# Design review: a minibinder for a bacterial DUF6998 domain-containing protein

The binder covers a patch of β-strands and adjoining loops on its target, a bacterial DUF6998 domain-containing protein. A tyrosine and a phenylalanine form the middle of this surface, and charged side chains, many of them basic, line its edges.

Target sequence: MITADRIQQLYDKYLELIRLEIVEFGVKPTEVRHLIGRLGEFHCALQVGGTLAHLANQHGFDVICRNGRRISVKTTAQATGFVPIGKATIDKVDDLMIIQYRDGALSTVYFGPIGPAAAAARYYDHVGKYELDISKARRLAPIATPVQV

Starting design, 74 residues: QSVKEQVQEALEEAYRRIAALFAANGDEGDYDEETVRAFRSVNRIFDAYEAGEARLDRRLLRQIRRILRRHFGQ

Co-folded model of the target and the binder:
């Protein structure tokens, strides 16, 4: 069984690698997006006391809570910009966590139900995605219904 | 062609251009701050227009056209 300690260990190794790539080797965050995305998933699992969906053989979301809530995790390295929410994702998940990687650290921008987040985003129908402004997500966070984990 | 119709056409063009940029960038949407400000400005106009709160006049048309020229058309 994969424990929180093992997830924490993986988080620490990914963070160290990401910092090394960006700070010392001059790699752009977009070139290590997969590492940053995985780091965000570990962060979410640790924060909610859940597990990675893949380890539970579940698909369509990133983290599952002990109470069964399904979380989609979106991690960005940008201070400003937009986070895509696939229309198909909305039916598969309960909650959204938007995480920002800046200055070698993660912080949570939004953690709440996915419905209100999608409602705050503009839908672009020919790409099948909602595009949520990070600033708008940050403003929504204090008024979003707290997620019970 | 009325000013109202010209505003509607300009908004449709702005929507298509923004959507194309999101499609081209996918999940890698690494936009500079000027582009993000342009997207925000157009989205505010879209929201007002869809709510029936936008005054569809020559000033708004010039604003939309300026955004298109600066960020999408030149």
């Amino acid at each position: 069984m994969i424990t929180a300690d093992r997830i924490q260990q993986l988080y620490d190794k990914y963070l160290e690698l990401i910092r090394l790539e960006i700070v010392e080797f001059g790699v752009k965050p977009t070139e290590v997006r997969h590492l940053i995305g995985r780091l965000g998933e570990f962060h979410c699992a640790l924060q909610v006391g859940g597990t990675l969906a893949h380890l539970a053989n579940q698909h369509g979301f990133d983290v599952i809570c002990r109470n069964g809530r399904r979380i989609s995790v979106k991690t960005t390295a940008q201070a400003t910009g937009f986070v895509p929410i696939g229309k198909a994702t909305i039916d598969k998940v309960d909650d959204l966590m938007i995480i920002q990687y800046r200055d070698g650290a993660l912080s949570t921008v939004y953690f709440g139900p996915i419905g209100p987040a999608a409602a705050a985003a503009r839908y672009y129908d020919h790409v099948g995605k909602y595009e949520l402004d990070i600033s708008k997500a940050r403003r929504l966070a204090p008024i979003a219904t707290p997620v019970q984990v | 062609q009325s000013v109202k119709e010209q505003v509607q056409e300009a908004l449709e063009e702005a929507y298509r251009r923004i959507a194309a940029l999101f499609a081209a960038n996918g999940d890698e949407g690494d936009y500079d701050e000027e582009t993000v400000r342009a997207f925000r400005s157009v989205n505010r106009i879209f929201d007002a227009y869809e709510a029936g709160e936008a005054r569809l006049d020559r000033r708004l048309l010039r604003q939309i056209r300026r955004i298109l020229r600066r960020h999408f058309g030149q």

All structures and effects on binding described here come from computation, not measurement.

In the starting design, binder helix 1 lays Y15, I18, A19 and F22 against target Y124 and runs along the loop from D125 to V127. An acidic binder loop follows, with D27, E28 and D30 reaching target K129, R33 and Q78, respectively. Helix 2 sets F39 against target F82 and gathers F46, D47 and E50 around target R122. Each variant is built on and compared with the best design so far, called the working design.

## A19L

With A19L in helix 1, the design is predicted to bind far worse. The alanine sits against target Y124 and H126, whereas the leucine variant has no reliably modelled position on the target. The likely reason is that the helix passes too close here to admit a bulky side chain. Alanine stays.

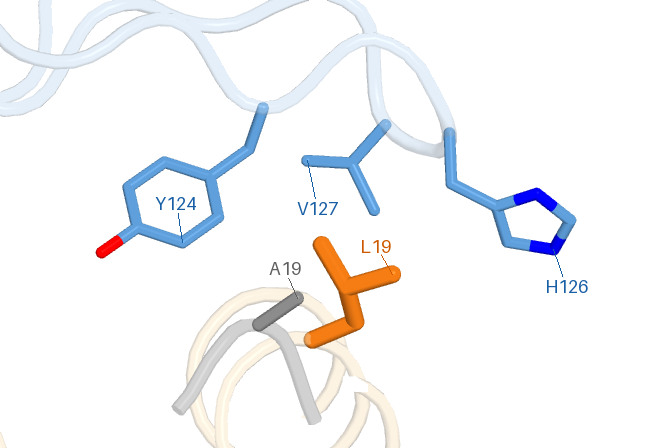
A19L beside target Y124, H126 and V127, with the old side chain in gray, the new one in orange and target residues in blue. In every panel, a dashed line is a polar contact in that particular model; the text counts only contacts that most of the models share.

## D47E

D47E, in helix 2, is expected to reduce affinity. Aspartate forms a salt bridge with target R122, while glutamate only grazes R122 and K136. Binder F22 also loses target F82, and binder D30 shifts from target T30 toward T76 and A77. Since the charge is unchanged, side-chain length appears to matter for this pairing. The working design keeps D47.

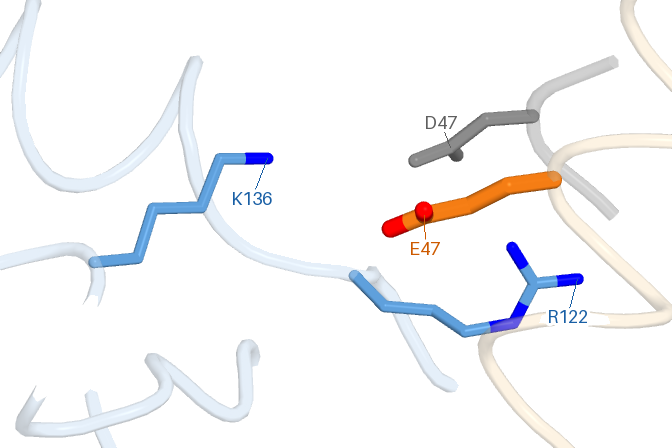
D47E with target R122 and K136.

## F46L

The helix 2 variant F46L is expected to be a stronger binder. Leucine rests against target R122 as phenylalanine does, and the backbone of binder E28 gains a hydrogen bond to target R33. A smaller aliphatic group may fit the arginine's hydrocarbon stem more comfortably, though the contacts say little about why. F46L is carried forward.

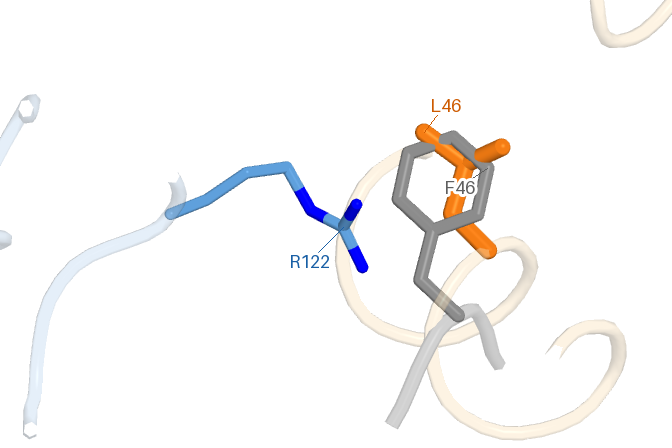
F46L next to target R122.

## A19G

A19G is predicted to improve binding. In the working design the alanine touches target Y124; glycine only skims Y124, H126 and V127. No new contact accounts for the gain, but the order of glycine, then alanine, then leucine suggests that clearance matters here, enough to offset glycine's usual cost to helix stability. A19G joins the working design.

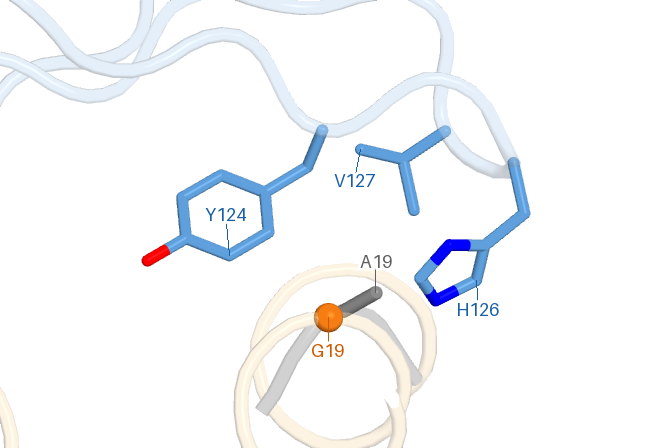
A19G with target Y124, H126 and V127.

## I18H+N43L

Together, I18H and N43L are expected to give a much weaker binder. Beforehand, I18 in helix 1 lies against target Y124, and N43 in helix 2 hydrogen-bonds to target R122 and Y124. The variant yields no trustworthy model of the complex. Histidine brings polarity to a hydrophobic contact, and leucine cannot make asparagine's side-chain hydrogen bonds, so either could be responsible. Neither is kept.

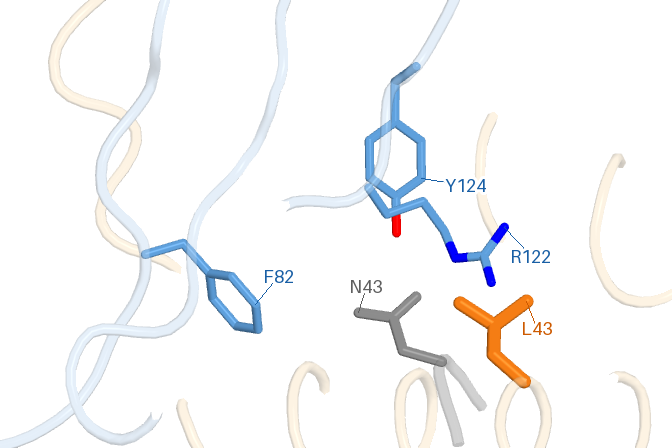
N43L near target F82, R122 and Y124, with the variant superimposed on the earlier design's pose.

## E28D

The loop substitution E28D leaves predicted binding about the same. Glutamate leans on target R33 and hydrogen-bonds to it through the backbone; aspartate stays against R33 and forms a salt bridge instead. Binder A23 loses its contact with target V127. Either acid seems able to serve this arginine, and E28 is retained.

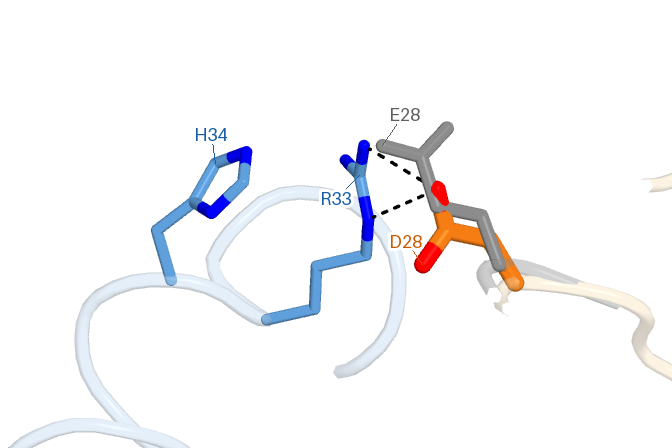
E28D with target R33 and H34.

## K4L

K4L, early in helix 1, is expected to have little effect on affinity. Neither lysine nor leucine makes lasting contact with the target, which probably explains the indifference. A salt bridge appears between binder D47 and target K136 without evident benefit. The substitution is not adopted.

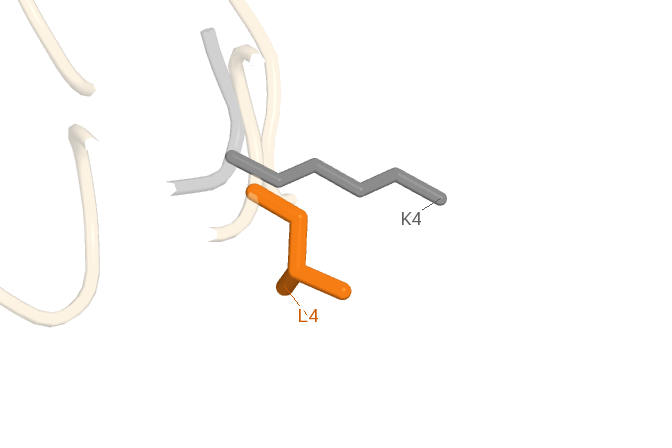
K4L, with no target residue near enough to draw.

## D30K+F39L

The D30K+F39L variant is predicted to bind far worse. In the working design, loop residue D30 touches target T30 and hydrogen-bonds to Q78, while F39 in helix 2 meets target F82. The variant cannot be placed on the target with confidence. Lysine may be repelled by nearby target R33, and leucine may cover F82 less well, but the two effects cannot be separated. Both are dropped.

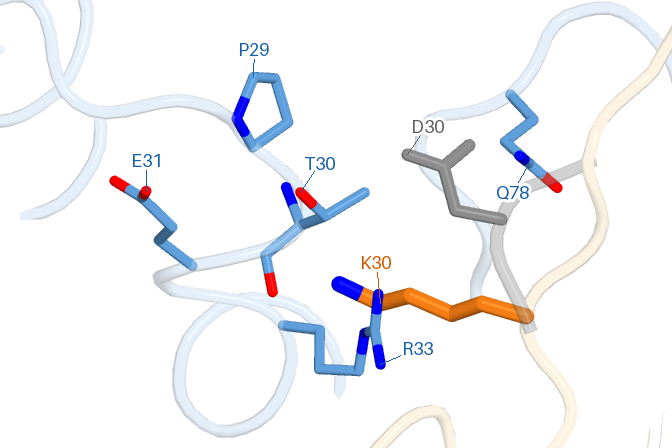
D30K near target T30, R33 and Q78, with the variant overlaid on the earlier design's pose.

## D30L

With D30L, the design is predicted to bind about equally well. Leucine gives up the hydrogen bond to target Q78 but lies against both T30 and Q78. The negative charge therefore looks dispensable, perhaps because nonpolar contact compensates. This does not show whether a positive charge alone would be tolerated. D30 remains.

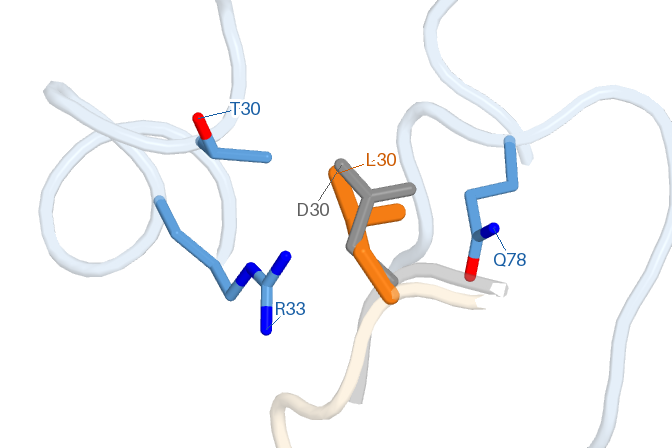
D30L among target T30, R33 and Q78.

## F39Y+L46A

Combining F39Y and L46A in helix 2 is expected to reduce affinity sharply. Tyrosine keeps the contact with target F82, reaches Y124 and E131, and hydrogen-bonds to the E131 backbone. Alanine, however, scarcely reaches target R122, on which leucine rests. Binder F22, D27 and D30 also lose target F82, P84 and T30, respectively, with D30 moving toward T76 and A77.

The added hydroxyl may shift the binder, the shortened residue 46 may leave a gap, or both. A new hydrogen bond evidently does not guarantee a better interface. The pair is discarded.

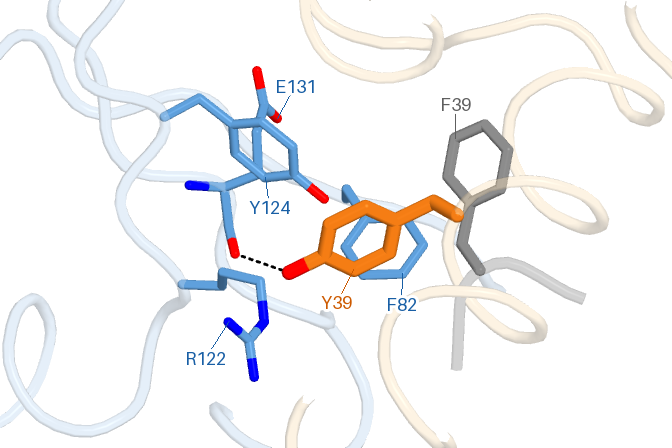
F39Y with target F82, R122, Y124 and E131.

## E12M+F39M

E12M+F39M is expected to enhance affinity. Position 12 in helix 1 has no persistent target contact before or after, while M39 takes over the contact with target F82. Binder R16 now meets target H126, and binder R40 settles against F82, though it also approaches the like-charged target R139. Binder D30 loses its hydrogen bond to target Q78.

Flexible methionine may adapt to F82 better than a rigid ring does, but E12M could contribute indirectly, and no variant isolates either. Both enter the working design.

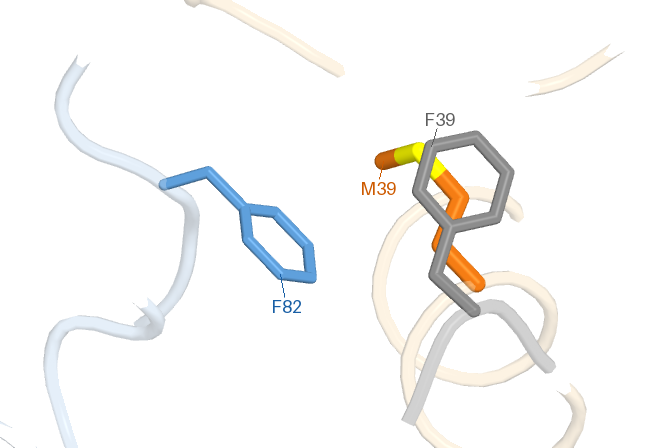
F39M beside target F82.

## A23L+M39L

A23L+M39L is expected to make a weaker binder. Each leucine retains its predecessor's partner, target V127 for position 23 in helix 1 and target F82 for position 39. The losses lie earlier in helix 1: Y15 gives up a hydrogen bond to target D125, and both Y15 and R16 cease to rest on target H126. Extra bulk at 23 may lever the helix off this loop, although branching at 39 could also alter the fit. Neither is carried forward.

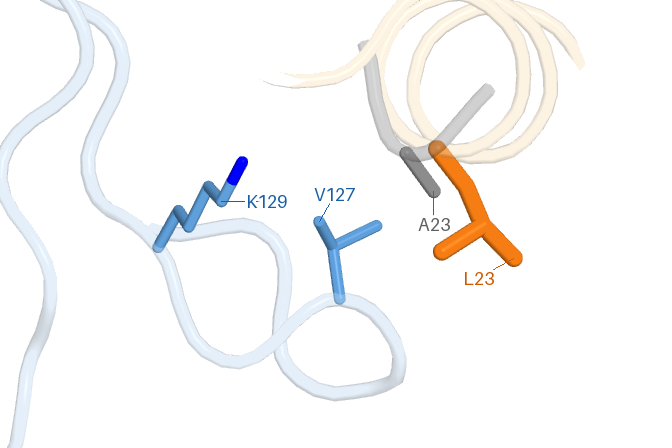
A23L with target V127 and K129.

## Y15E

Y15E, in helix 1, is predicted to worsen binding. Tyrosine spans target R122, Y124 and H126, hydrogen-bonding to the backbone of Y123 and D125 and to the D125 side chain. Glutamate keeps Y124 and forms a salt bridge with R122, but loses the rest. Binder R16 and A23 also let go of target H126 and V127, while binder D30 regains its hydrogen bond to target Q78. A charge pair apparently cannot replace a broad ring with a polar tip, so Y15 stays.

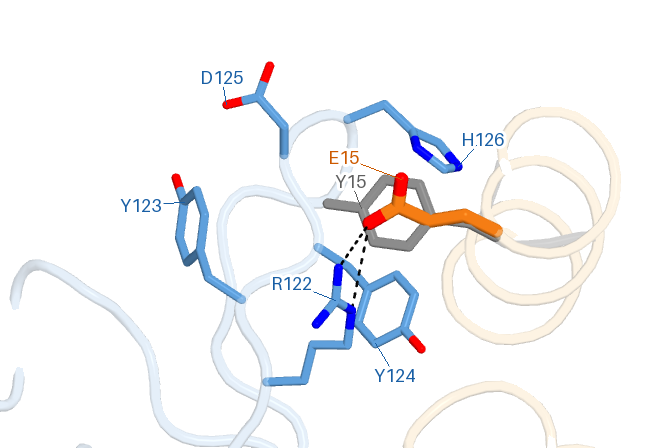
Y15E along target R122, Y123, Y124, D125 and H126.

## A23V+D32Y

A much weaker binder is expected from A23V+D32Y. In the working design, A23 touches target V127 and loop residue D32 has no stable target contact; the variant has no dependable binding pose. β-branched valine is less suited to a helix and may crowd V127, while losing the aspartate could unsettle the approach to helix 2. The contacts cannot decide between these readings, and both substitutions are set aside.

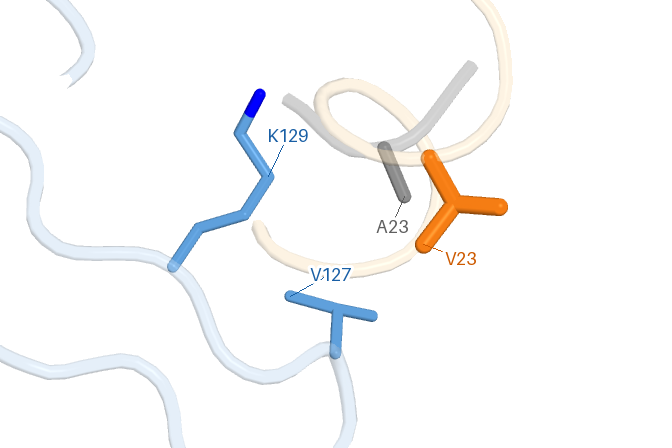
A23V near target V127 and K129, with the variant placed on the earlier design's pose.

## E28D in the M12 and M39 background

On the current working design, E28D is again predicted to bind about the same. Both acids lie against target R33 and form a salt bridge with it, and aspartate adds a backbone hydrogen bond. The loop may absorb a change in length more easily than helical position 47 does. E28 is kept.

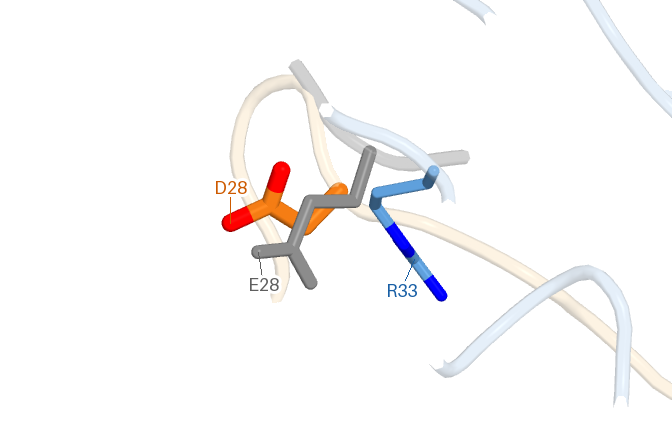
E28D facing target R33.

## A20S

A20S, in helix 1, is expected to leave affinity essentially unchanged. Alanine and serine both merely brush target H126 and V127, and the hydroxyl gains no partner on the target. This peripheral site seems to accept either small residue, and A20 stays.

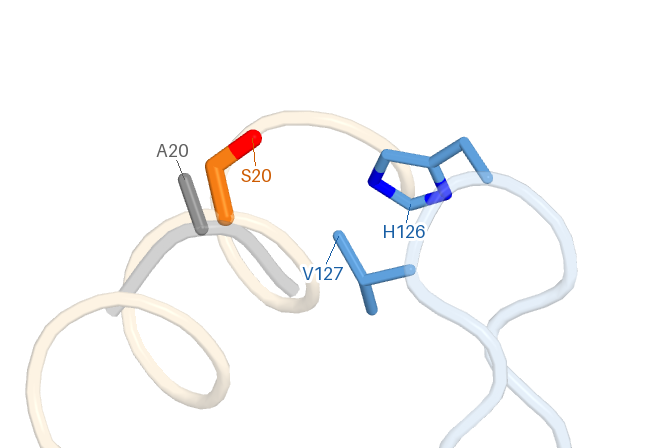
A20S near target H126 and V127.

## The resulting design: E12M+A19G+F39M+F46L

The best design overall carries these four substitutions. It is predicted to bind far better than the starting design, and its interface is modelled with confidence.

Final sequence: QSVKEQVQEALMEAYRRIGALFAANGDEGDYDEETVRAMRSVNRILDAYEAGEARLDRRLLRQIRRILRRHFGQ

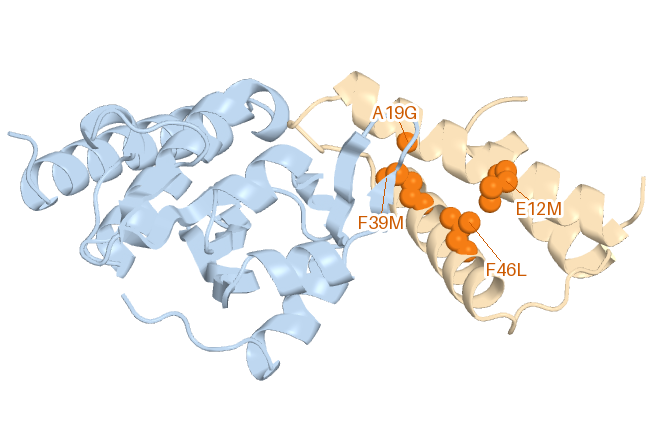
The whole final complex, with the target in pale blue, the binder in pale orange and side chains that differ from the start as orange spheres.

## What this target wants from a binder

The predictions favor hydrophobic cover over target Y124 and F82, supplied by binder Y15, I18, F22 and M39, with N43 hydrogen-bonding alongside. Tyrosine at 15 also ties helix 1 to the target's D125 loop. Close to that loop, small residues fare best: glycine at 19 and, less certainly, alanine at 23. The preferences at 18, 23, 39 and 43 rest only on paired substitutions, and that at 22 on contacts alone.

Around target R122, the predictions favor leucine at binder position 46 and aspartate at 47. Untested salt bridges link binder E50, D27 and R40 to target R122, K129 and D133, respectively. The binder loop is more permissive, taking either acid at 28 and aspartate or leucine at 30.

The predictions argue against bulk at 19, glutamate at 15 and a longer acid at 47. Paired substitutions also suggest caution with larger residues at 23, leucine or tyrosine at 39, histidine at 18, lysine at 30, tyrosine at 32, leucine at 43 and alanine at 46.